# Mutating a minibinder against a BlaI/MecI/CopY family regulator

The target is a BlaI/MecI/CopY family transcriptional regulator from unclassified bacteria.

Target sequence: MGNFMDISKAEQEVMEKLWDQEDSIKQAQLLALFEADGKEWKRQTLNTFLSRLEEKGLVERKNRMVKAVYTREEYNYRQMKAAIDHMYEGRLSKFMAAFVKKNTINESEAKEVIRILEDS

Starting binder: SREDYFRRIYEKAVEFGEKFERGEATNQDLLNAMIALIRLYEKAGDYDNAIITARELLELLENVNERAAELVRRIIRRLERKRRAQ

Co-folded model of the target and the binder:
């Protein structure tokens, strides 16, 4: 149910730090930021989160620099759009097939569409 | 804001999906949800999803009521123009 939208809580925390930067940041500096916040993450732990985020297309790494691929706003937009697209492909299509077969749209319902569309 | 429109789109889609899974969705619920989603997608500037939703609405109407179908075709043409102008 829309879990392709999900990143873990820890991955979200990494993304929040990256979005707070104006540009790319060294991976070592990113780790230091989490350590300053009281996280007990080892370098390998952060690297695992970054690898997962990179595989998901949310993080880009080049020359030991890390940055978010999308802005916070672009990410939020894309995640909501992906959830809606997933729901439509897996649920709305199945609903429409079942409804068309059992509950054909009638003339009265079509006239209500006209009323709604013309009233706005 | 744009994010507010997408939040409302997500909420509308979830609400409809839940009614459908409970076996409680009616034809009118479907039509109302599709019209609302077309409008919200358009306001959010997501013309691709607005057009997809409108084409699905057209498919439901085009063999039932030609006036309704034509109104939706005009909406699709308007949305296509807006998409090209981006």
């Amino acid at each position: 149910m829309g879990n392709f939208m999900d990143i873990s809580k820890a991955e979200q925390e990494v993304m929040e730090k990256l979005w707070d930067q104006e540009d790319s940041i060294k991976q070592a500096q990113l780790l230091a930021l989490f350590e300053a916040d009281g996280k007990e993450w080892k370098r390998q732990t952060l690297n695992t989160f970054l690898s997962r985020l990179e595989e998901k297309g949310l993080v880009e790494r080049k020359n030991r620099m890390v940055k978010a691929v999308y802005t916070r706003e672009e990410y939020n937009y894309r995640q909501m759009k992906a959830a809606i697209d997933h729901m439509y492909e897996g649920r709305l299509s199945k609903f429409m097939a079942a409804f068309v077969k059992k509950n054909t749209i009638n003339e009265s319902e079509a006239k209500e569409v006209i009323r709604i569309l013309e009233d706005s | 804001s744009r994010e507010d429109y997408f939040r409302r789109i997500y909420e509308k889609a979830v609400e409809f999906g839940e009614k459908f899974e409970r076996g409680e969705a009616t034809n009118q619920d479907l039509l109302n949800a599709m019209i609302a989603l077309i409008r919200l997608y358009e306001k959010a500037g997501d013309y691709d999803n607005a057009i997809i939703t409108a084409r699905e609405l057209l498919e439901l109407l085009e063999n039932v009521n030609e006036r309704a179908a034509e109104l939706v075709r005009r909406i699709i043409r308007r949305l296509e123009r807006k998409r090209r102008a981006q």

Every structure and binding outcome here is a prediction; nothing has been measured.

## Candidate 1

Problem: The starting binder is the first reference. Its R2 has no steady target contact, T26 grazes target F99, and Q28 rests on target E112. What do R2I, T26F and Q28K do together?

Solution: The candidate is less likely to bind, by the model, and is dropped. It cannot be placed reliably on the target, so no contacts explain the loss.

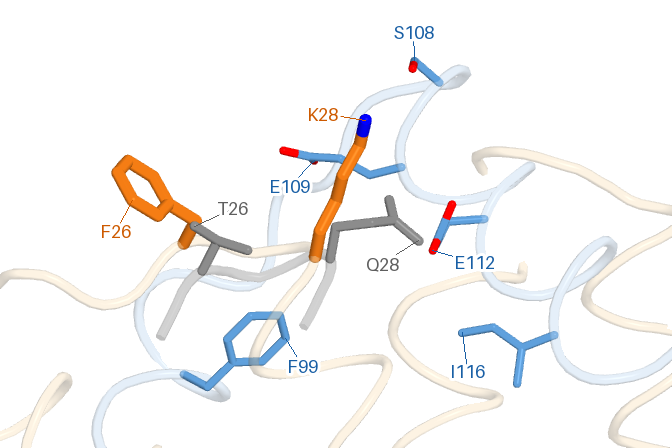
Binder Q28K and T26F near target F99 and E112, with old side chains gray, new ones orange and target residues blue. The close-ups each come from a single predicted structure, whose polar contacts are dashed; the text counts only contacts that most of the models share.

## Candidate 2

Problem: Binder F20 touches target F95 and F99, K43 has no steady partner, and E56 touches target M96. How do F20V, K43Y and E56Q fare?

Solution: They come out ahead in the prediction and form the new reference. V20 keeps target F95, Y43 reaches target M80, and Q56 moves to target V100, while binder L31 and M34 now meet target F99. Removing charges near nonpolar residues may help, though no mutation is isolated.

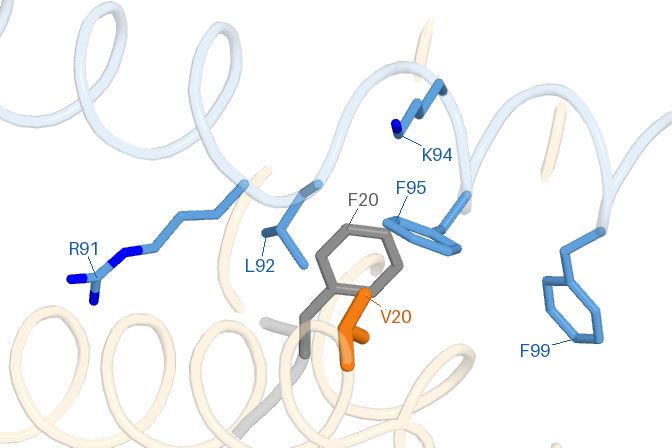
Binder F20V beside target F95 and F99.

## Candidate 3

Problem: Binder T53, in helix 3, makes no steady target contact. What follows from T53I?

Solution: The calculation favors it, and it joins the reference. I53 meets target Y88 and M96, and binder Y41 also reaches that tyrosine. Isoleucine probably suits this hydrophobic patch better than the smaller, polar threonine.

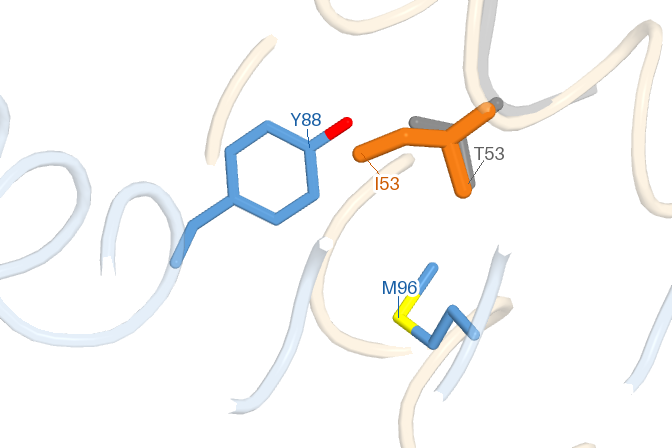
Binder T53I with target Y88 and M96.

## Candidate 4

Problem: Binder loop residue N65 hydrogen-bonds to target E107 and touches target A110. R67 lies against target I114 and forms a salt bridge with target E118. What about N65E with R67W?

Solution: The pair comes out far behind in the prediction and is discarded. E65 touches target A110, K111 and I114, but trades its hydrogen bond for a negative charge near target E107. W67 keeps target I114 without the salt bridge. Repulsion is a plausible cause, though tryptophan may contribute.

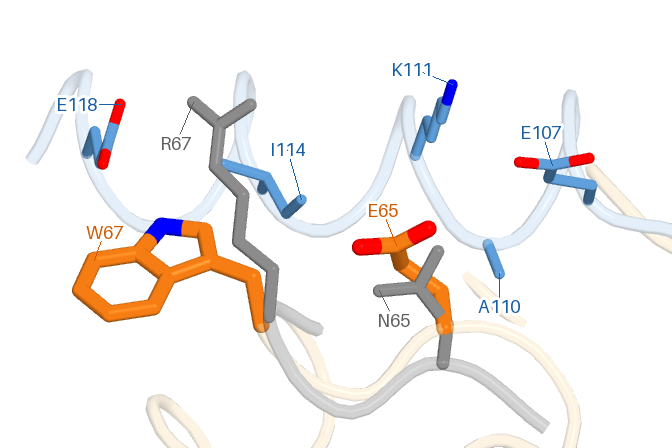
Binder N65E and R67W near target E107, I114 and E118.

## Candidate 5

Problem: Binder L30, in helix 2, touches target F95 and F99, while loop residue G45 has no steady partner. How do L30S and G45R compare with the reference?

Solution: By the model, this candidate is more likely to bind, and both mutations carry forward. S30 retains only target F99, R45 reaches target Y77, and binder F16 gains target M96 as I53 loses it. The new loop contact may outweigh the loss of leucine.

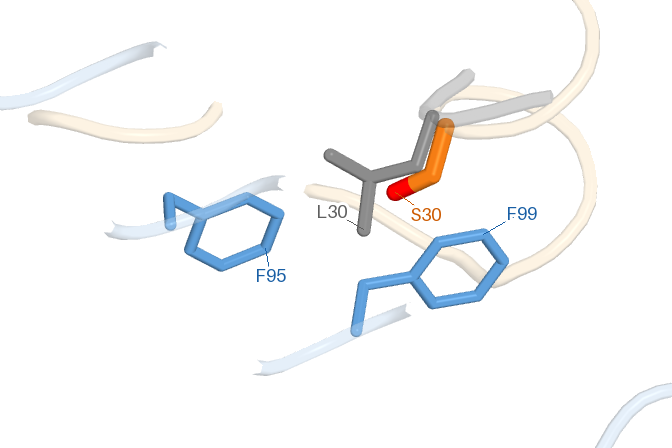
Binder L30S beside target F95 and F99.

## Candidate 6

Problem: Binder V20, L40 and A68 touch target F95, I84 and I114, respectively. What happens with V20I, L40N and A68Y?

Solution: The calculation strongly disfavors them, so the reference stands. All three keep their partners, and Y68 adds target A110 and K111, but binder L61 loses target I105 and V113. Tyrosine may crowd this region, and polar asparagine may suit target I84 poorly.

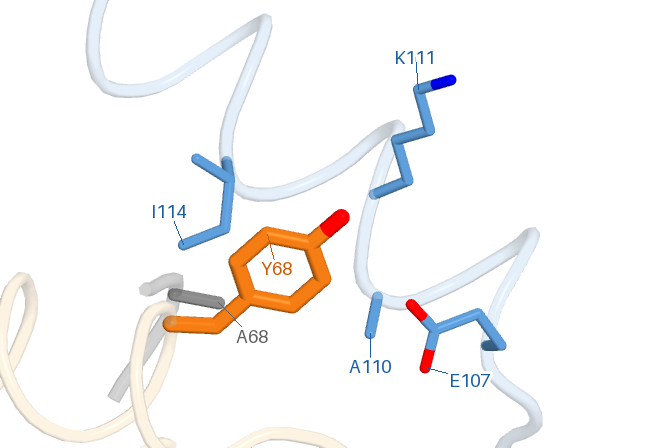
Binder A68Y near target A110, K111 and I114.

## Candidate 7

Problem: Binder E21, in helix 1, forms a salt bridge with target R91. What does E21Q do?

Solution: It comes out about level in the prediction and is not kept. Q21 only grazes target R91, suggesting that the salt bridge contributes little.

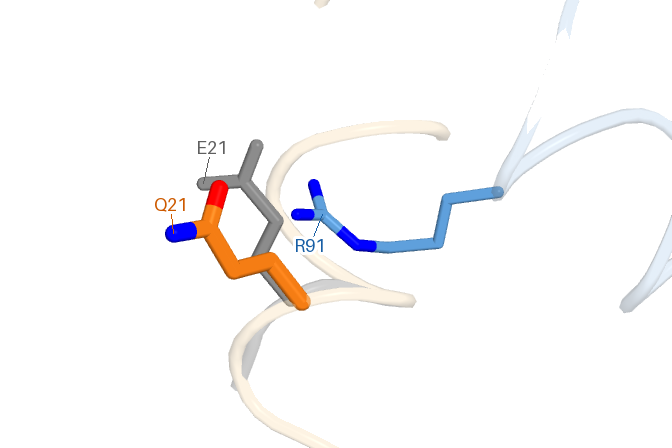
Binder E21Q beside target R91.

## Candidate 8

Problem: Binder E21 pairs with target R91, and N32 just brushes target I116. How do E21K and N32A fare?

Solution: Binding is about as likely as before, by the model, and the reference stays. K21 still lies against target R91, without a salt bridge, and A32 brushes target I116. Even charge reversal seems tolerated here.

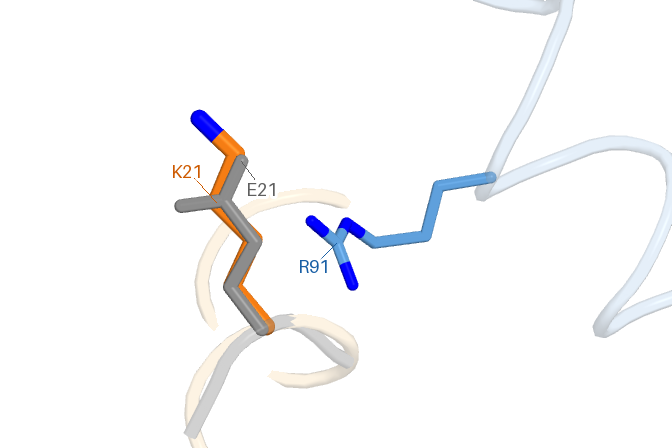
Binder E21K beside target R91.

## Candidate 9

Problem: Binder Y10, in helix 1, rests on target A83 and M87. What is the effect of Y10N?

Solution: The mutation is disfavored by the calculation and dropped. N10 loses target A83 and hardly reaches target M87. A short amide probably cannot cover this nonpolar surface as the ring does.

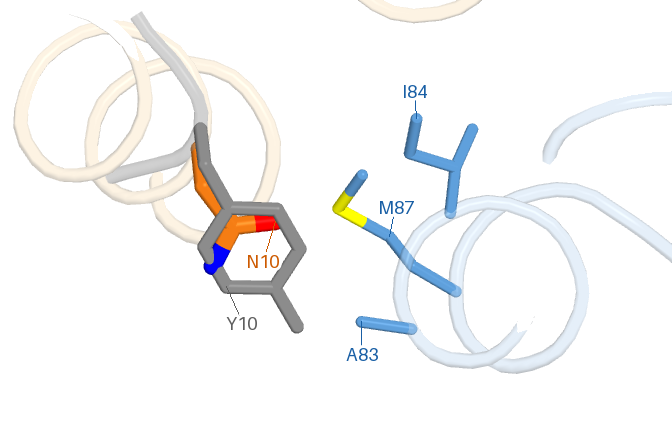
Binder Y10N near target A83, I84 and M87.

## Candidate 10

Problem: Binder N27, in helix 2, touches target F99 and E109, and R45 touches target Y77. What do N27H and R45Q change?

Solution: The calculation shows no clear preference, so neither is kept. Both retain their partners, and H27 adds a hydrogen bond to target N103. That gain may be offset as binder L31 and M34 lose target F99.

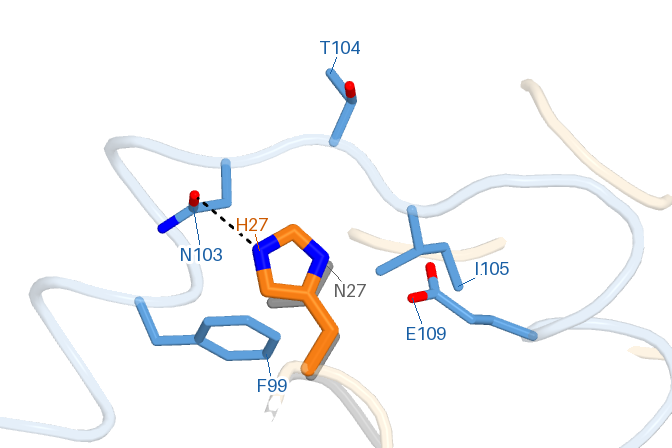
Binder N27H near target F99, N103 and E109.

## Candidate 11

Problem: Binder G17 grazes target L92, and N27 lies against target F99 and E109. How do G17M and N27V compare?

Solution: The prediction is roughly a tie, leaving the reference unchanged. M17 reaches target M87, and V27 keeps both partners, while binder E21 loses target R91. Position 27 apparently need not be polar.

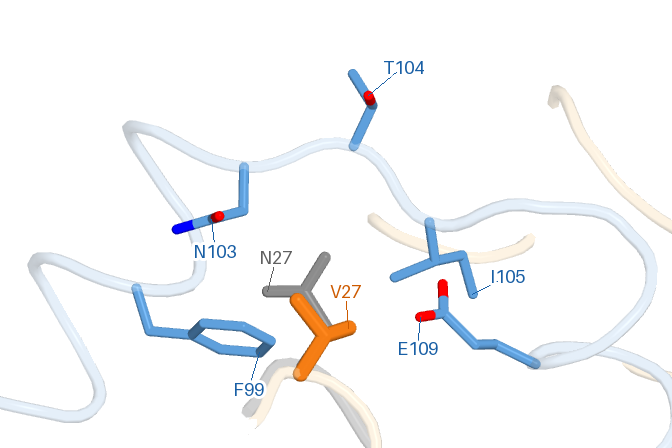
Binder N27V near target F99 and E109.

## Candidate 12

Problem: In binder helix 2, Y43 touches target M80, and A44 touches target M80 and K81. What follows from Y43V and A44V?

Solution: They are neither favored nor disfavored by the calculation, and are set aside. V43 leaves target M80 and only skims target Y77, while V44 adds target I84. The loss and gain may cancel.

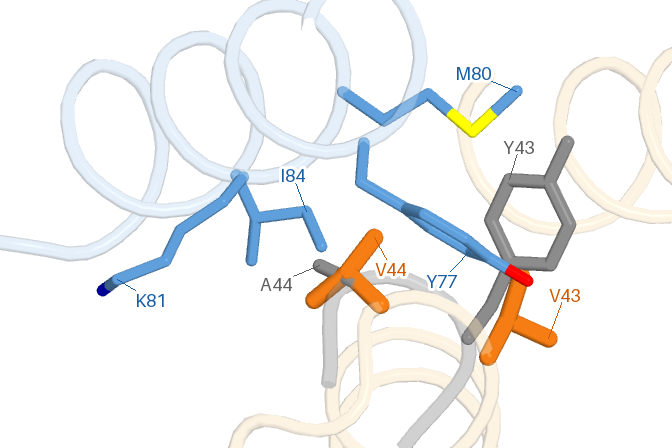
Binder Y43V and A44V with target Y77, M80, K81 and I84.

## Candidate 13

Problem: Binder E3 brushes target N76, L31 sits among target F99, I105, E109 and V113, and R45 touches target Y77. What about E3Y, L31F and R45K?

Solution: This candidate falls behind in the prediction and is dropped. Y3 meets target N76 and M80, while F31 and K45 keep their predecessors' partners. Phenylalanine may fit the leucine's site less well, but the contacts give no clear explanation.

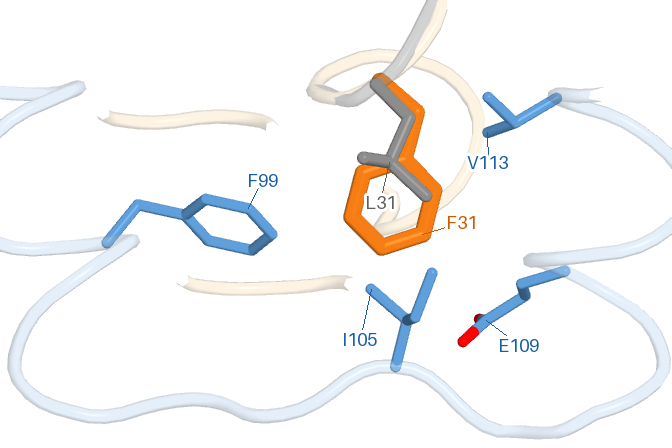
Binder L31F among target F99, I105, E109 and V113.

## Candidate 14

Problem: Binder R67, in helix 4, touches target I114 and forms a salt bridge with target E118. What does R67V do alone?

Solution: The model finds it about equally likely to bind, and R67 stays. V67 keeps target I114 without the salt bridge. Losing that bridge therefore seems insufficient to explain candidate 4, which puts more suspicion on N65E.

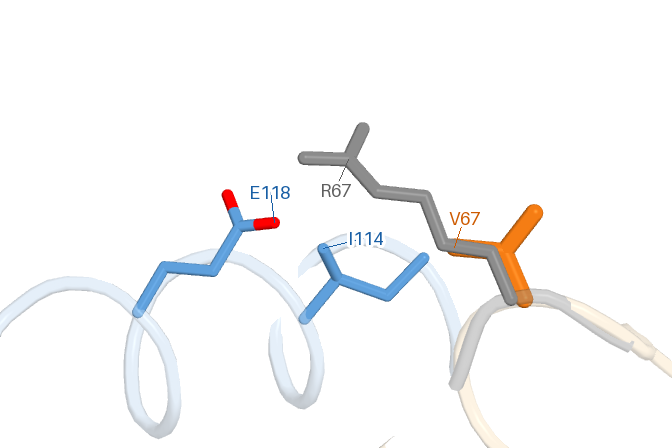
Binder R67V beside target I114 and E118.

## Candidate 15

Problem: Binder A13 touches target M87, and R67 engages target I114 and E118. How do A13V and R67Y fare?

Solution: The prediction puts them ahead, and both enter the reference. V13 keeps target M87, while Y67 lies against target I114 and E118 and hydrogen-bonds to the latter. Valine's extra bulk or tyrosine's ring and hydroxyl could help, but their effects are not separated.

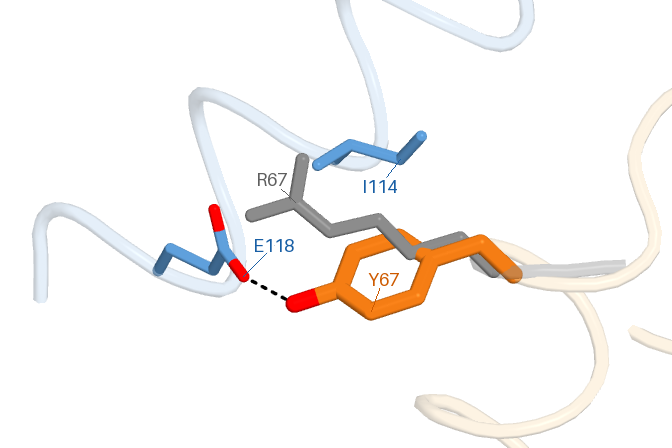
Binder R67Y beside target I114 and E118.

## Candidate 16

Problem: Binder L37, in helix 2, rests on target Y88. What happens with L37A?

Solution: Binding becomes less likely, by the model, so L37 stays. A37 still touches target Y88, but a methyl group probably buries less of the ring than leucine does.

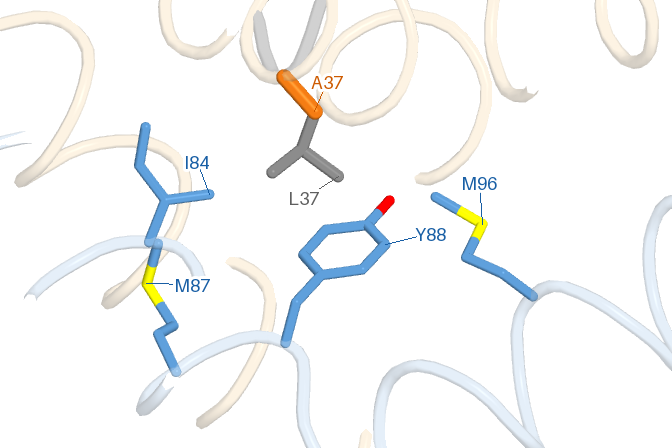
Binder L37A near target I84, M87, Y88 and M96.

## Candidate 17

Problem: Binder E21 forms a salt bridge with target R91, and N27 touches target F99 and E109. What do E21D and N27Q do?

Solution: They come out about even in the prediction and are not adopted. D21 preserves the bridge, and Q27 hydrogen-bonds to target E109 and the backbone of target T104, while binder M34 loses target F99. Extra hydrogen bonds here again seem to bring little net gain.

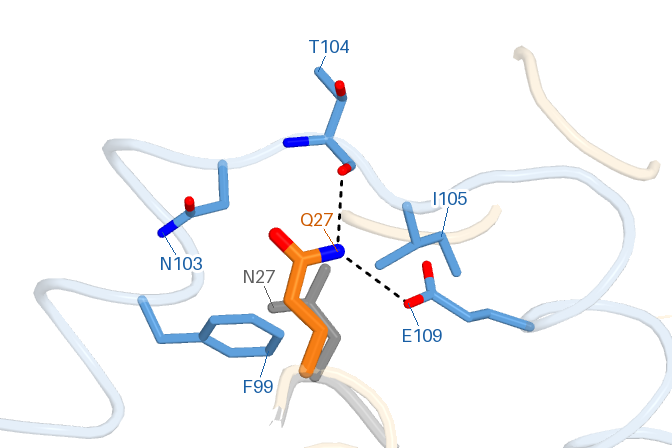
Binder N27Q near target F99, T104 and E109.

## The resulting design

Candidate 15 is the overall best and comes out far ahead of the start in the prediction, with a confidently modelled interface. It carries A13V, F20V, L30S, K43Y, G45R, T53I, E56Q and R67Y.

Final binder: SREDYFRRIYEKVVEFGEKVERGEATNQDSLNAMIALIRLYEYARDYDNAIIIARQLLELLENVNEYAAELVRRIIRRLERKRRAQ

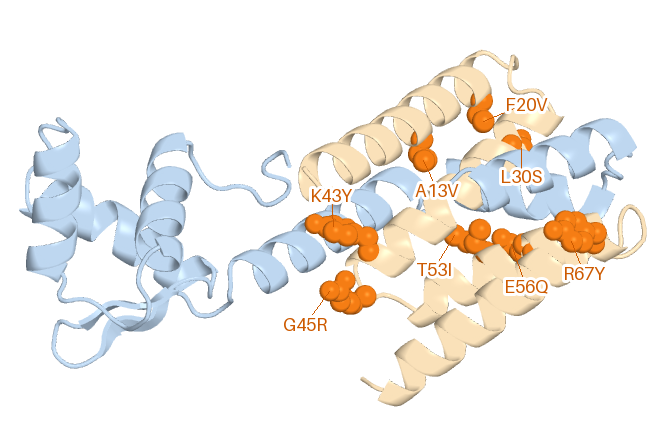
The final complex, with the target pale blue, the binder pale orange and side chains that differ from the start as orange spheres.

## What this target wants

The predictions favor broad hydrophobic coverage. Single mutations support large side chains at binder Y10, against target A83 and M87, and at L37, against target Y88. They also favor isoleucine at binder position 53, although its target contacts do not persist in the final model. Binder L31, M34, I35, L60 and L71 cover a further surface formed by target F99, I105, V113, I114 and L117.

Around this core, the favored designs keep neutral N65 hydrogen-bonded to target E107. Binder Y43 on target M80, R45 on target Y77, V13 on target M87 and Y67 on target I114 and E118 all belong to favored combinations, without individual proof. Binder positions 21 and 27 tolerate varied chemistry.

The predictions argue against replacing binder Y10 or L37 with small side chains. Less certainly, because these mutations come in groups, they also argue against a negative charge beside target E107, a polar residue at binder position 40, and bulky rings at binder positions 31 and 68.